# Side-chain preferences of a minibinder against a SpoIIAA-like protein

A single tryptophan stands out among the phenylalanines, methionines and leucines of the largely helical site examined here, on a SpoIIAA-like protein from Pseudomonadota. Mutants of a 65-residue minibinder were compared in turn with the best design so far, called the incumbent. All structures and binding effects described here were computed, and none was measured.

Target sequence: MLAVTKIAPNRVDLTLSGKVDAEEMRKGLDDLISLSEGITGGVMLYRIPDFAMPSFAAIGVEMTRLPALFGLLSCYDRCAVLTDASWLQSAAEMKGSLFGGIDIKAFDLDQEKAAEAWLAEAPASAPA

Starting binder sequence: QSERERKLKALAAAFVESVARLKRRLDEAIKGVKEEEGEELQREYIIKAIKLFFKYAAIRRRILQ

Predicted starting complex, target first:
Amino acid sequence: MLAVTKIAPNRVDLTLSGKVDAEEMRKGLDDLISLSEGITGGVMLYRIPDFAMPSFAAIGVEMTRLPALFGLLSCYDRCAVLTDASWLQSAAEMKGSLFGGIDIKAFDLDQEKAAEAWLAEAPASAPA
Amino acid sequence: QSERERKLKALAAAFVESVARLKRRLDEAIKGVKEEEGEELQREYIIKAIKLFFKYAAIRRRILQ
């Protein structure tokens, strides 16, 4: 499952759980790209409660969207990644904020409140 | 189109090509391996794809400056 929800003008949430087929990937990525339009200084909460490798067909769909996904870097200042997979946490925190202009921080699945607090510290997402 | 737009488009294409090469290597390497070894190869692919993403993100940031 790949679900995408815009919960505030500058906040988009993703959930990646279990195996994703080509149709789920197509819809989820197209929703992500569409819901991100016009966002600047946004924040993202990316939940990965149960990672599984996408189908070959789904990876093919993802690759056709890569140019647009690459462009989303201009939309977001912070991304919190919720996962219990330590290898994903390590990968997500590899110097992304130093090179891409986006701050990425990993949290355990039971630390959603801490992740929310960290996202709220971003200047554009802070209450005026 | 501006020179910046041409550079960004070329960068995106190079990123896609680099990930496609990693994917083809994974597809070949995973043939006939045991489940545990296949899972390790998949994790390695994802880590490498993430590294490529941020490498190209840094280049993109410099183009936009």

The starting binder engaged the site with two helices. The first lay mainly along target Leu66, Pro67 and Phe70, while the second ran from target Met53 and Trp87 toward Phe70 and Phe99.

## The second helix, from target Ala91 to Met53

I50V left predicted affinity about the same, and the starting design remained the incumbent. Binder Ile50 had rested against target Ala91, whereas valine only grazed Ala91 and Met94. Close packing here apparently mattered little in this background.

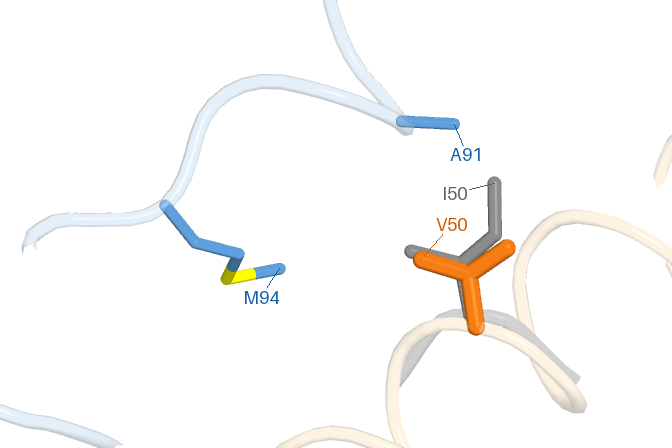
The I50V site with target Ala91 and Met94, showing the old side chain in gray, the new one in orange and target residues in blue. Each close-up shows one of several predicted models, with close polar atoms joined by dashes; a bond that most other predictions lack is treated as absent in the text.

Q42L was far superior by the score and became the incumbent. Binder Gln42 had touched target Met53; leucine reached Phe56 and Ile59 as well, plausibly suiting this nonpolar patch better than an amide did. The pose also shifted: binder Leu22 met target Met63, and binder Lys23 moved from target Ile59 to Gly60, among other changes. The benefit may therefore have extended beyond the leucine itself.

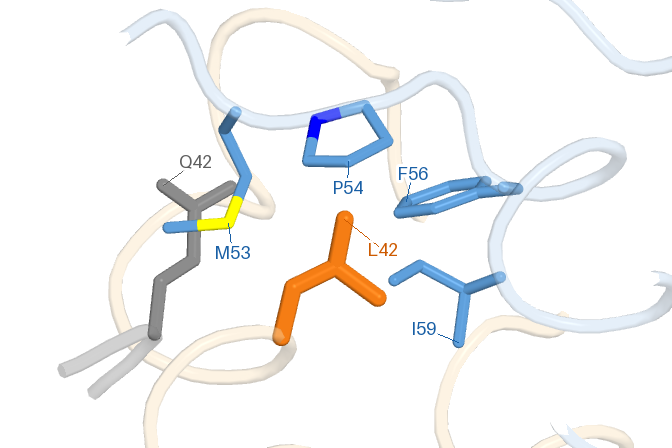
Q42L beside target Met53, Pro54, Phe56 and Ile59.

The calculation disfavored R43W. Tryptophan kept the arginine's contact with target Trp87 and added Phe51 and Met53. However, binder Ile46 and Ile47 both lost target Trp87, and binder Lys51 lost target Met94, suggesting that the large ring was accommodated at its neighbours' expense.

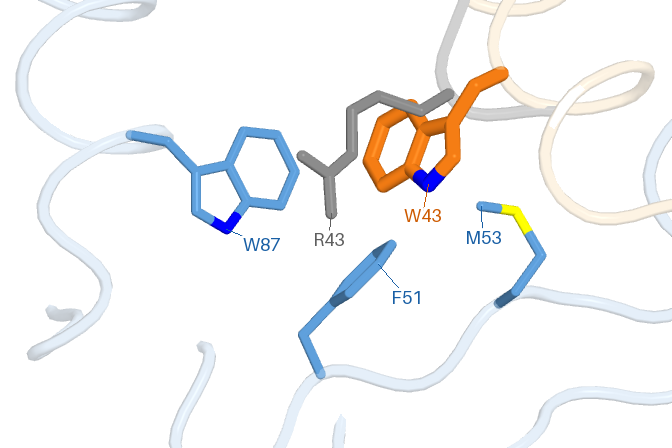
R43W with target Phe51, Met53 and Trp87.

## The surfaces around target Phe70 and Phe56

Predicted affinity was lower with F15L. Binder Phe15 had spanned target Leu66, Pro67 and Phe70, but leucine no longer reached Leu66. A new contact between binder Leu26 and target Met63 apparently did not make up for the missing ring.

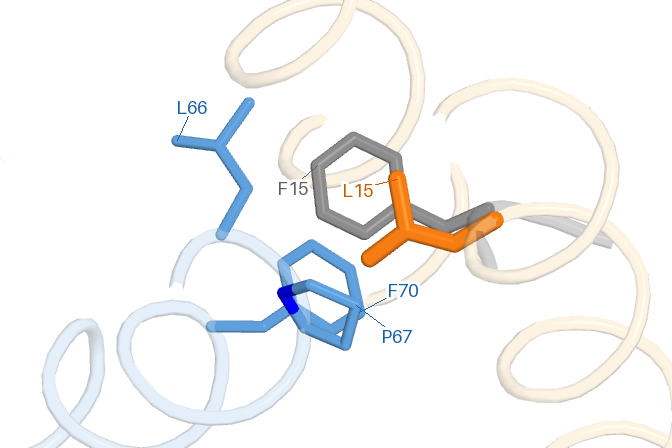
F15L facing target Leu66, Pro67 and Phe70.

I30D+E35D+R43K was expected to be a much weaker binder. In the incumbent, binder Glu35 formed a salt bridge with target Lys19, lay against Ser55 and Phe56, and hydrogen-bonded to the Phe56 backbone. The shorter aspartate held no stable contact. Binder Asp30 also placed a charge against target Phe56, while binder Lys43 still met target Trp87. Either aspartate could have been costly, but the effects were not separated.

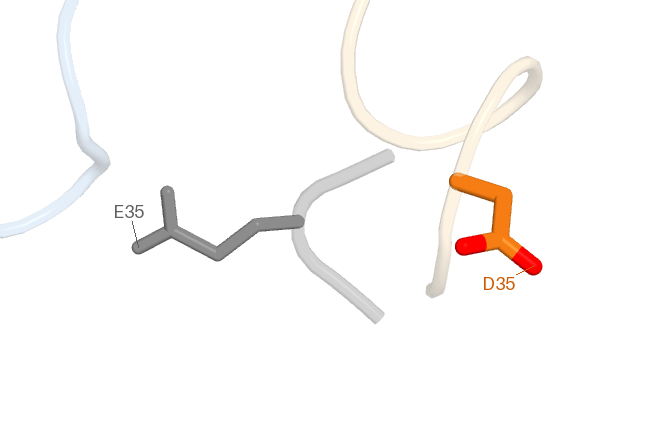
E35D, with the old binder laid onto the new pose and no target residue near enough to draw.

E35L+A58F+R60W was far inferior by the score. Before mutation, binder Glu35 had paired with target Lys19, binder Ala58 had touched target Phe99, and binder Arg60 had lain across target Phe70 and Leu73. The mutant could not be placed reliably on the target, so the lost charges and added bulk remained only possible causes.

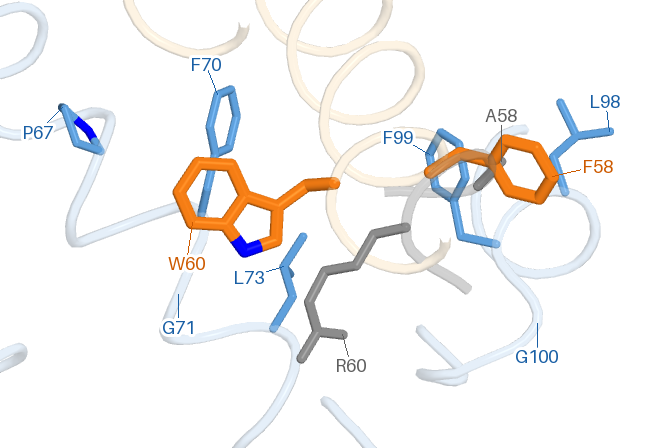
R60W and A58F near target residues including Phe70, Leu73 and Phe99.

A57L gave a lower predicted affinity. Binder Ala57 had contacted target Leu73, and leucine added Phe70 with no losses elsewhere. The contacts did not explain the decline.

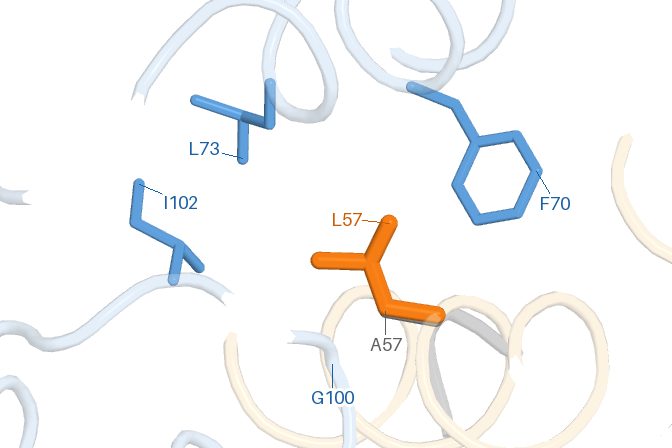
A57L among target Phe70, Leu73, Gly100 and Ile102.

L26F was favored by the calculation and was carried forward with Q42L. Binder Leu26 had only brushed target Ile59 and Met63, whereas phenylalanine settled against both and against Phe56. The broader ring probably filled a hydrophobic space that leucine had left open. Binder Arg43, Tyr45 and Ile50 also gained contacts with target Met53, Met63 and Ala91, respectively, although binder Ala58 lost target Phe99.

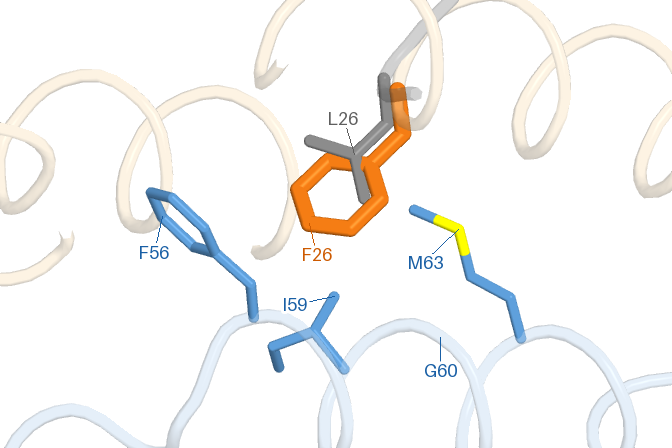
L26F with target Phe56, Ile59, Gly60 and Met63.

## The target's Met63 helix and Phe99 loop

Predicted affinity was much lower for K23V+R43F+Y45Q. Binder Lys23 had lain along target Gly60, Met63 and Thr64, binder Arg43 against target Met53 and Trp87, and binder Tyr45 against target Met63. No dependable pose emerged for the mutant, and the loss could not be assigned to any one mutation.

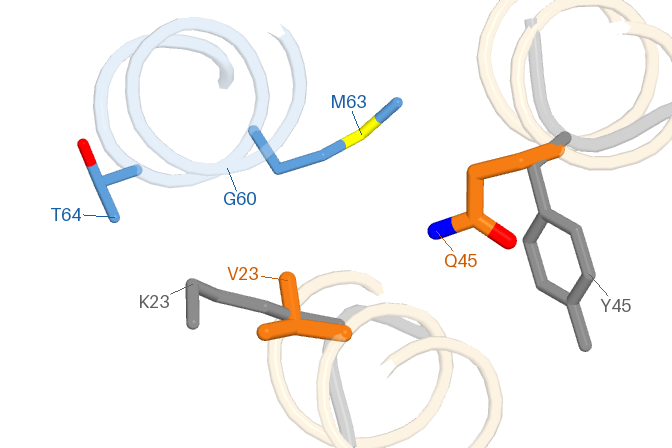
K23V and Y45Q near target Gly60, Met63 and Thr64.

F15V+A57V+R61S was strongly disfavored by the calculation. Binder Val15 lost target Leu66, as leucine had, and binder Ser61 kept target Phe99 but gave up Gly100 and Gly101. Binder Val57 added target Phe70 and Phe99 to its Leu73 contact. The result agreed with the single mutants at positions 15 and 57, without showing which change mattered most.

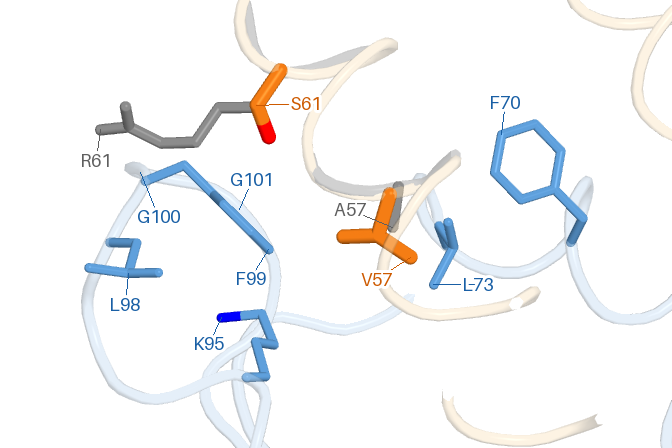
A57V and R61S with target residues including Phe70, Leu73, Phe99, Gly100 and Gly101.

K23S was expected to be a far weaker binder. Its placement on the target was uncertain, leaving no new contacts to compare. Lysine's long aliphatic stem may have supplied packing along target Gly60, Met63 and Thr64 that a short side chain could not, a reading also consistent with the mutant containing K23V.

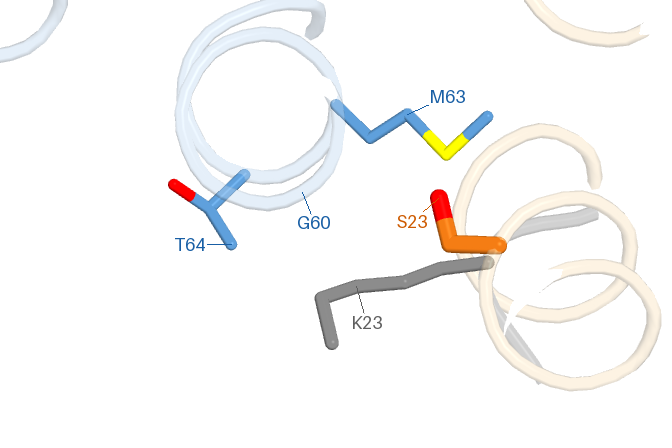
K23S laid onto the earlier design's pose, beside target Gly60, Met63 and Thr64.

K51W was about level with the incumbent by the score and was not retained. Binder Lys51 had touched target Met94, whereas tryptophan met Lys95 and Phe99, and binder Ala58 regained target Phe99. One set of contacts seemed to substitute for the other.

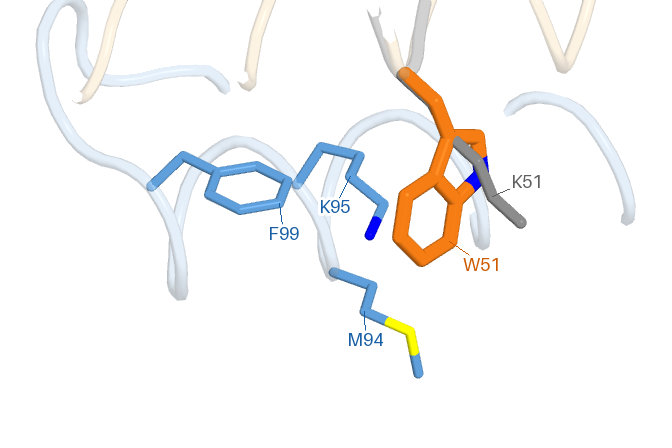
K51W alongside target Met94, Lys95 and Phe99.

## The target helix from Leu66 to Leu73

With F53M, predicted affinity was lower. Methionine kept the contacts of binder Phe53 with target Leu69, Phe70 and Leu73 and added Leu66, while binder Arg60 lost target Leu73. A rigid, flat ring may have fitted this surface more closely than a flexible chain, despite the chain's wider reach.

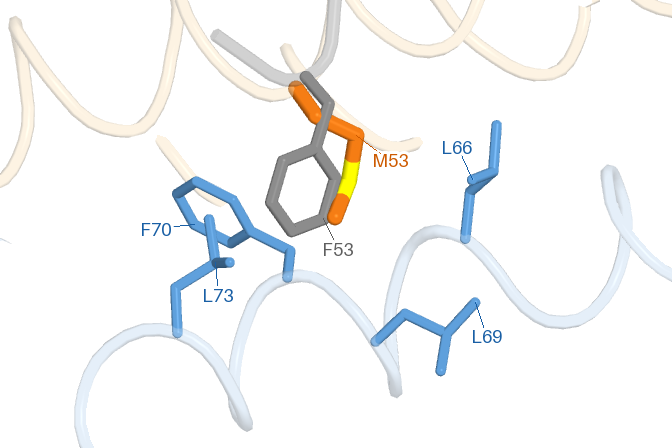
F53M among target Leu66, Leu69, Phe70 and Leu73.

F15I proved far inferior by the score. Isoleucine retained target Pro67 and Phe70 but lost Leu66, and binder Val19 picked up target Pro67. Leucine, valine and isoleucine at binder position 15 had thus all missed target Leu66, suggesting that the ring's reach mattered. Branching near the backbone, which helices tolerate less well, may have added to the cost of isoleucine.

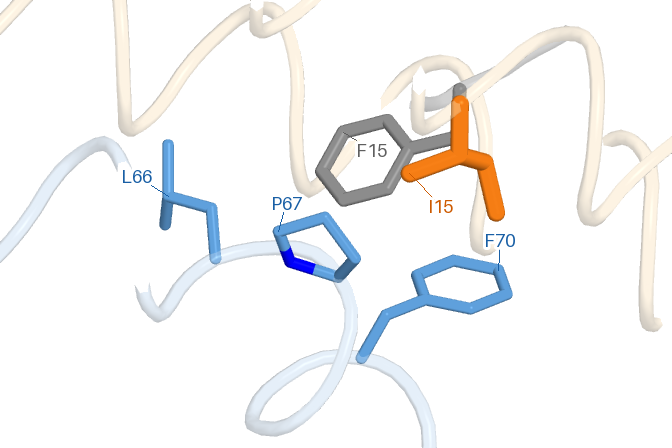
F15I facing target Leu66, Pro67 and Phe70.

The calculation strongly disfavored V16W. Like binder Val16, tryptophan touched only target Pro67. Binder Val19 and Ala58 gained target Met63 and Phe99, respectively, but binder Ile50 lost target Ala91 and binder Arg60 lost target Leu73. Bulk at this position may have disturbed the seating of the second helix.

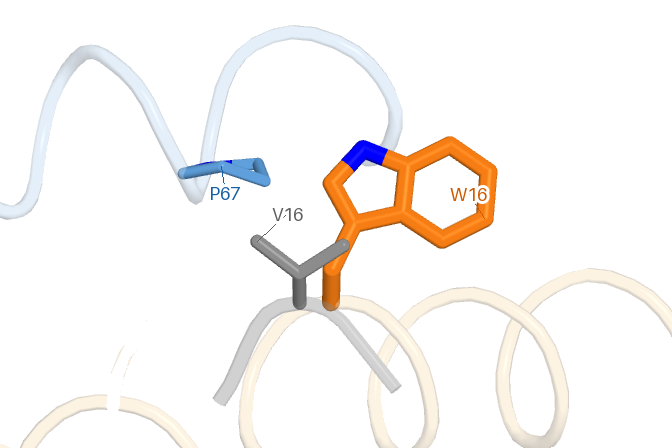
V16W next to target Pro67.

## Target Met53 and the neighbouring helices

V16G+K34W+L42A was expected to be a stronger binder, and all three mutations entered the incumbent. Binder Gly16 only skimmed target Pro67, and Trp34 in the binder's loop made as little contact with target Phe56 as lysine had. Binder Ala42 kept target Met53 but released Phe56 and Ile59. Elsewhere, binder Val19 gained target Met63 and binder Arg43 lost target Met53.

These contacts offered no clear explanation, and no single mutation could be credited. Binder Phe26 already covered target Phe56 and Ile59, which may have made Leu42 dispensable.

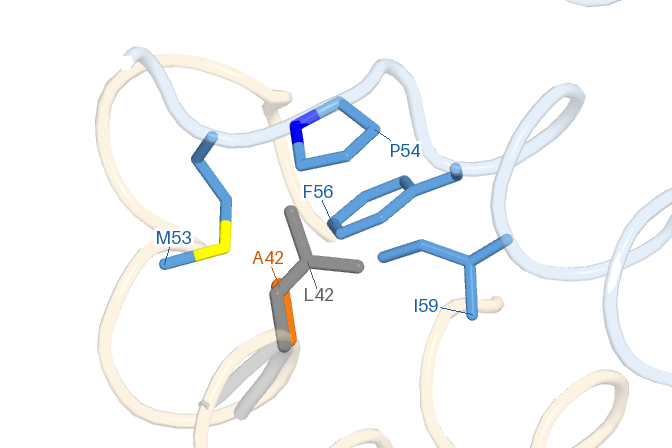
L42A beside target Met53, Pro54, Phe56 and Ile59.

R43E was inferior by the score. Glutamate still touched target Trp87, so the contacts alone did not account for the result. Arginine can place a positive charge against an aromatic ring, an interaction that neither glutamate nor the earlier tryptophan could have offered.

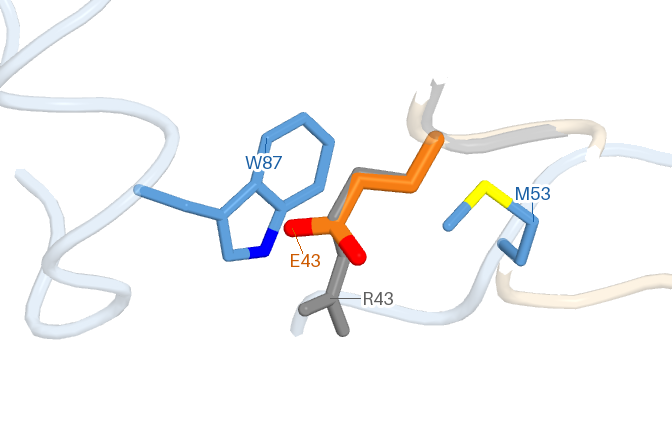
R43E with target Met53 and Trp87.

V19A+F26I+E39Q had a much lower predicted affinity. Binder Ile26 kept target Met63 but lost Phe56 and Ile59, while binder Ala19 kept target Leu66 but lost Met63. Binder Tyr45 also lost target Met63, and binder Gln39 preserved the glutamate's contact with target Met53. Loss of the Phe26 ring probably contributed, given the L26F result, although this mutant did not isolate it.

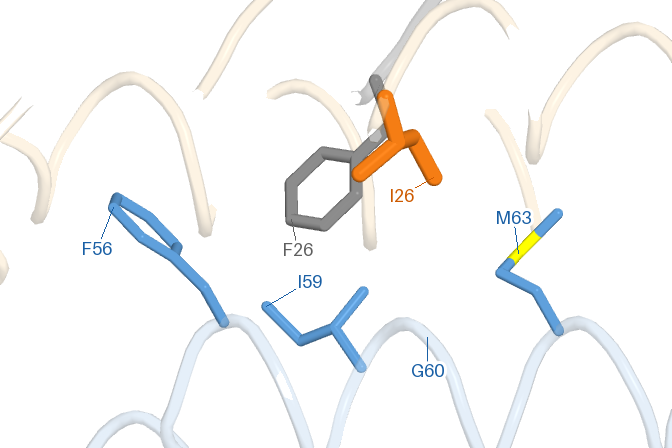
F26I with target Phe56, Ile59, Gly60 and Met63.

## The interface as a whole

The best design of the series differed from the start by V16G+L26F+K34W+Q42A. It was expected to be a far stronger binder than the starting design, and its interface was predicted with confidence.

Final binder sequence: QSERERKLKALAAAFGESVARLKRRFDEAIKGVWEEEGEELAREYIIKAIKLFFKYAAIRRRILQ

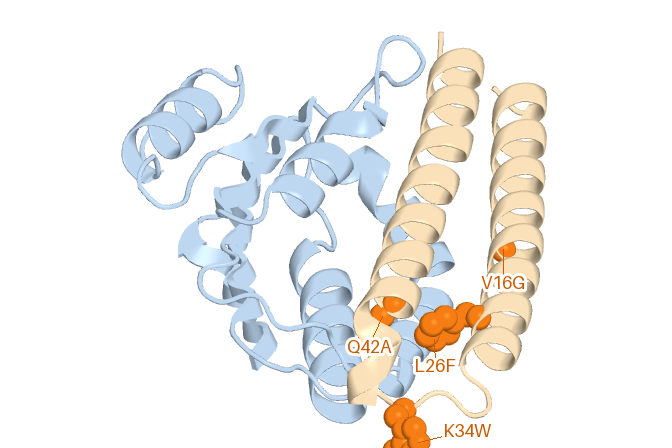
The whole final complex, with the target in pale blue, the binder in pale orange and side chains that differ from the start as orange spheres.

The predictions favored a hydrophobic binder face built around phenylalanines: Phe15 across target Leu66, Pro67 and Phe70; Phe26 against target Phe56, Ile59 and Met63; and Phe53 on target Leu69, Phe70 and Leu73. Binder Ile46 and Ile47 on target Trp87, and binder Phe54 near target Phe99, extended this face but were never varied.

Around that face, the predictions favored long charged side chains, with binder Lys23 along target Met63 and binder Arg43 on target Trp87. Binder Glu35, paired with target Lys19, also appeared worth keeping, although it was changed only in combination. Binder position 42 did well with leucine, or with alanine in a combined mutant once Phe26 was present, while positions 50 and 51 tolerated the replacements tried.

The calculations argued against aliphatic substitutes for binder Phe15, Phe26 and Phe53, a short side chain at position 23, tryptophan at 16 or 43, glutamate at 43 and leucine at 57. Added hydrophobic bulk was favored where it reached the patch around target Phe56 and Ile59, and brought no predicted gain in the single mutants elsewhere.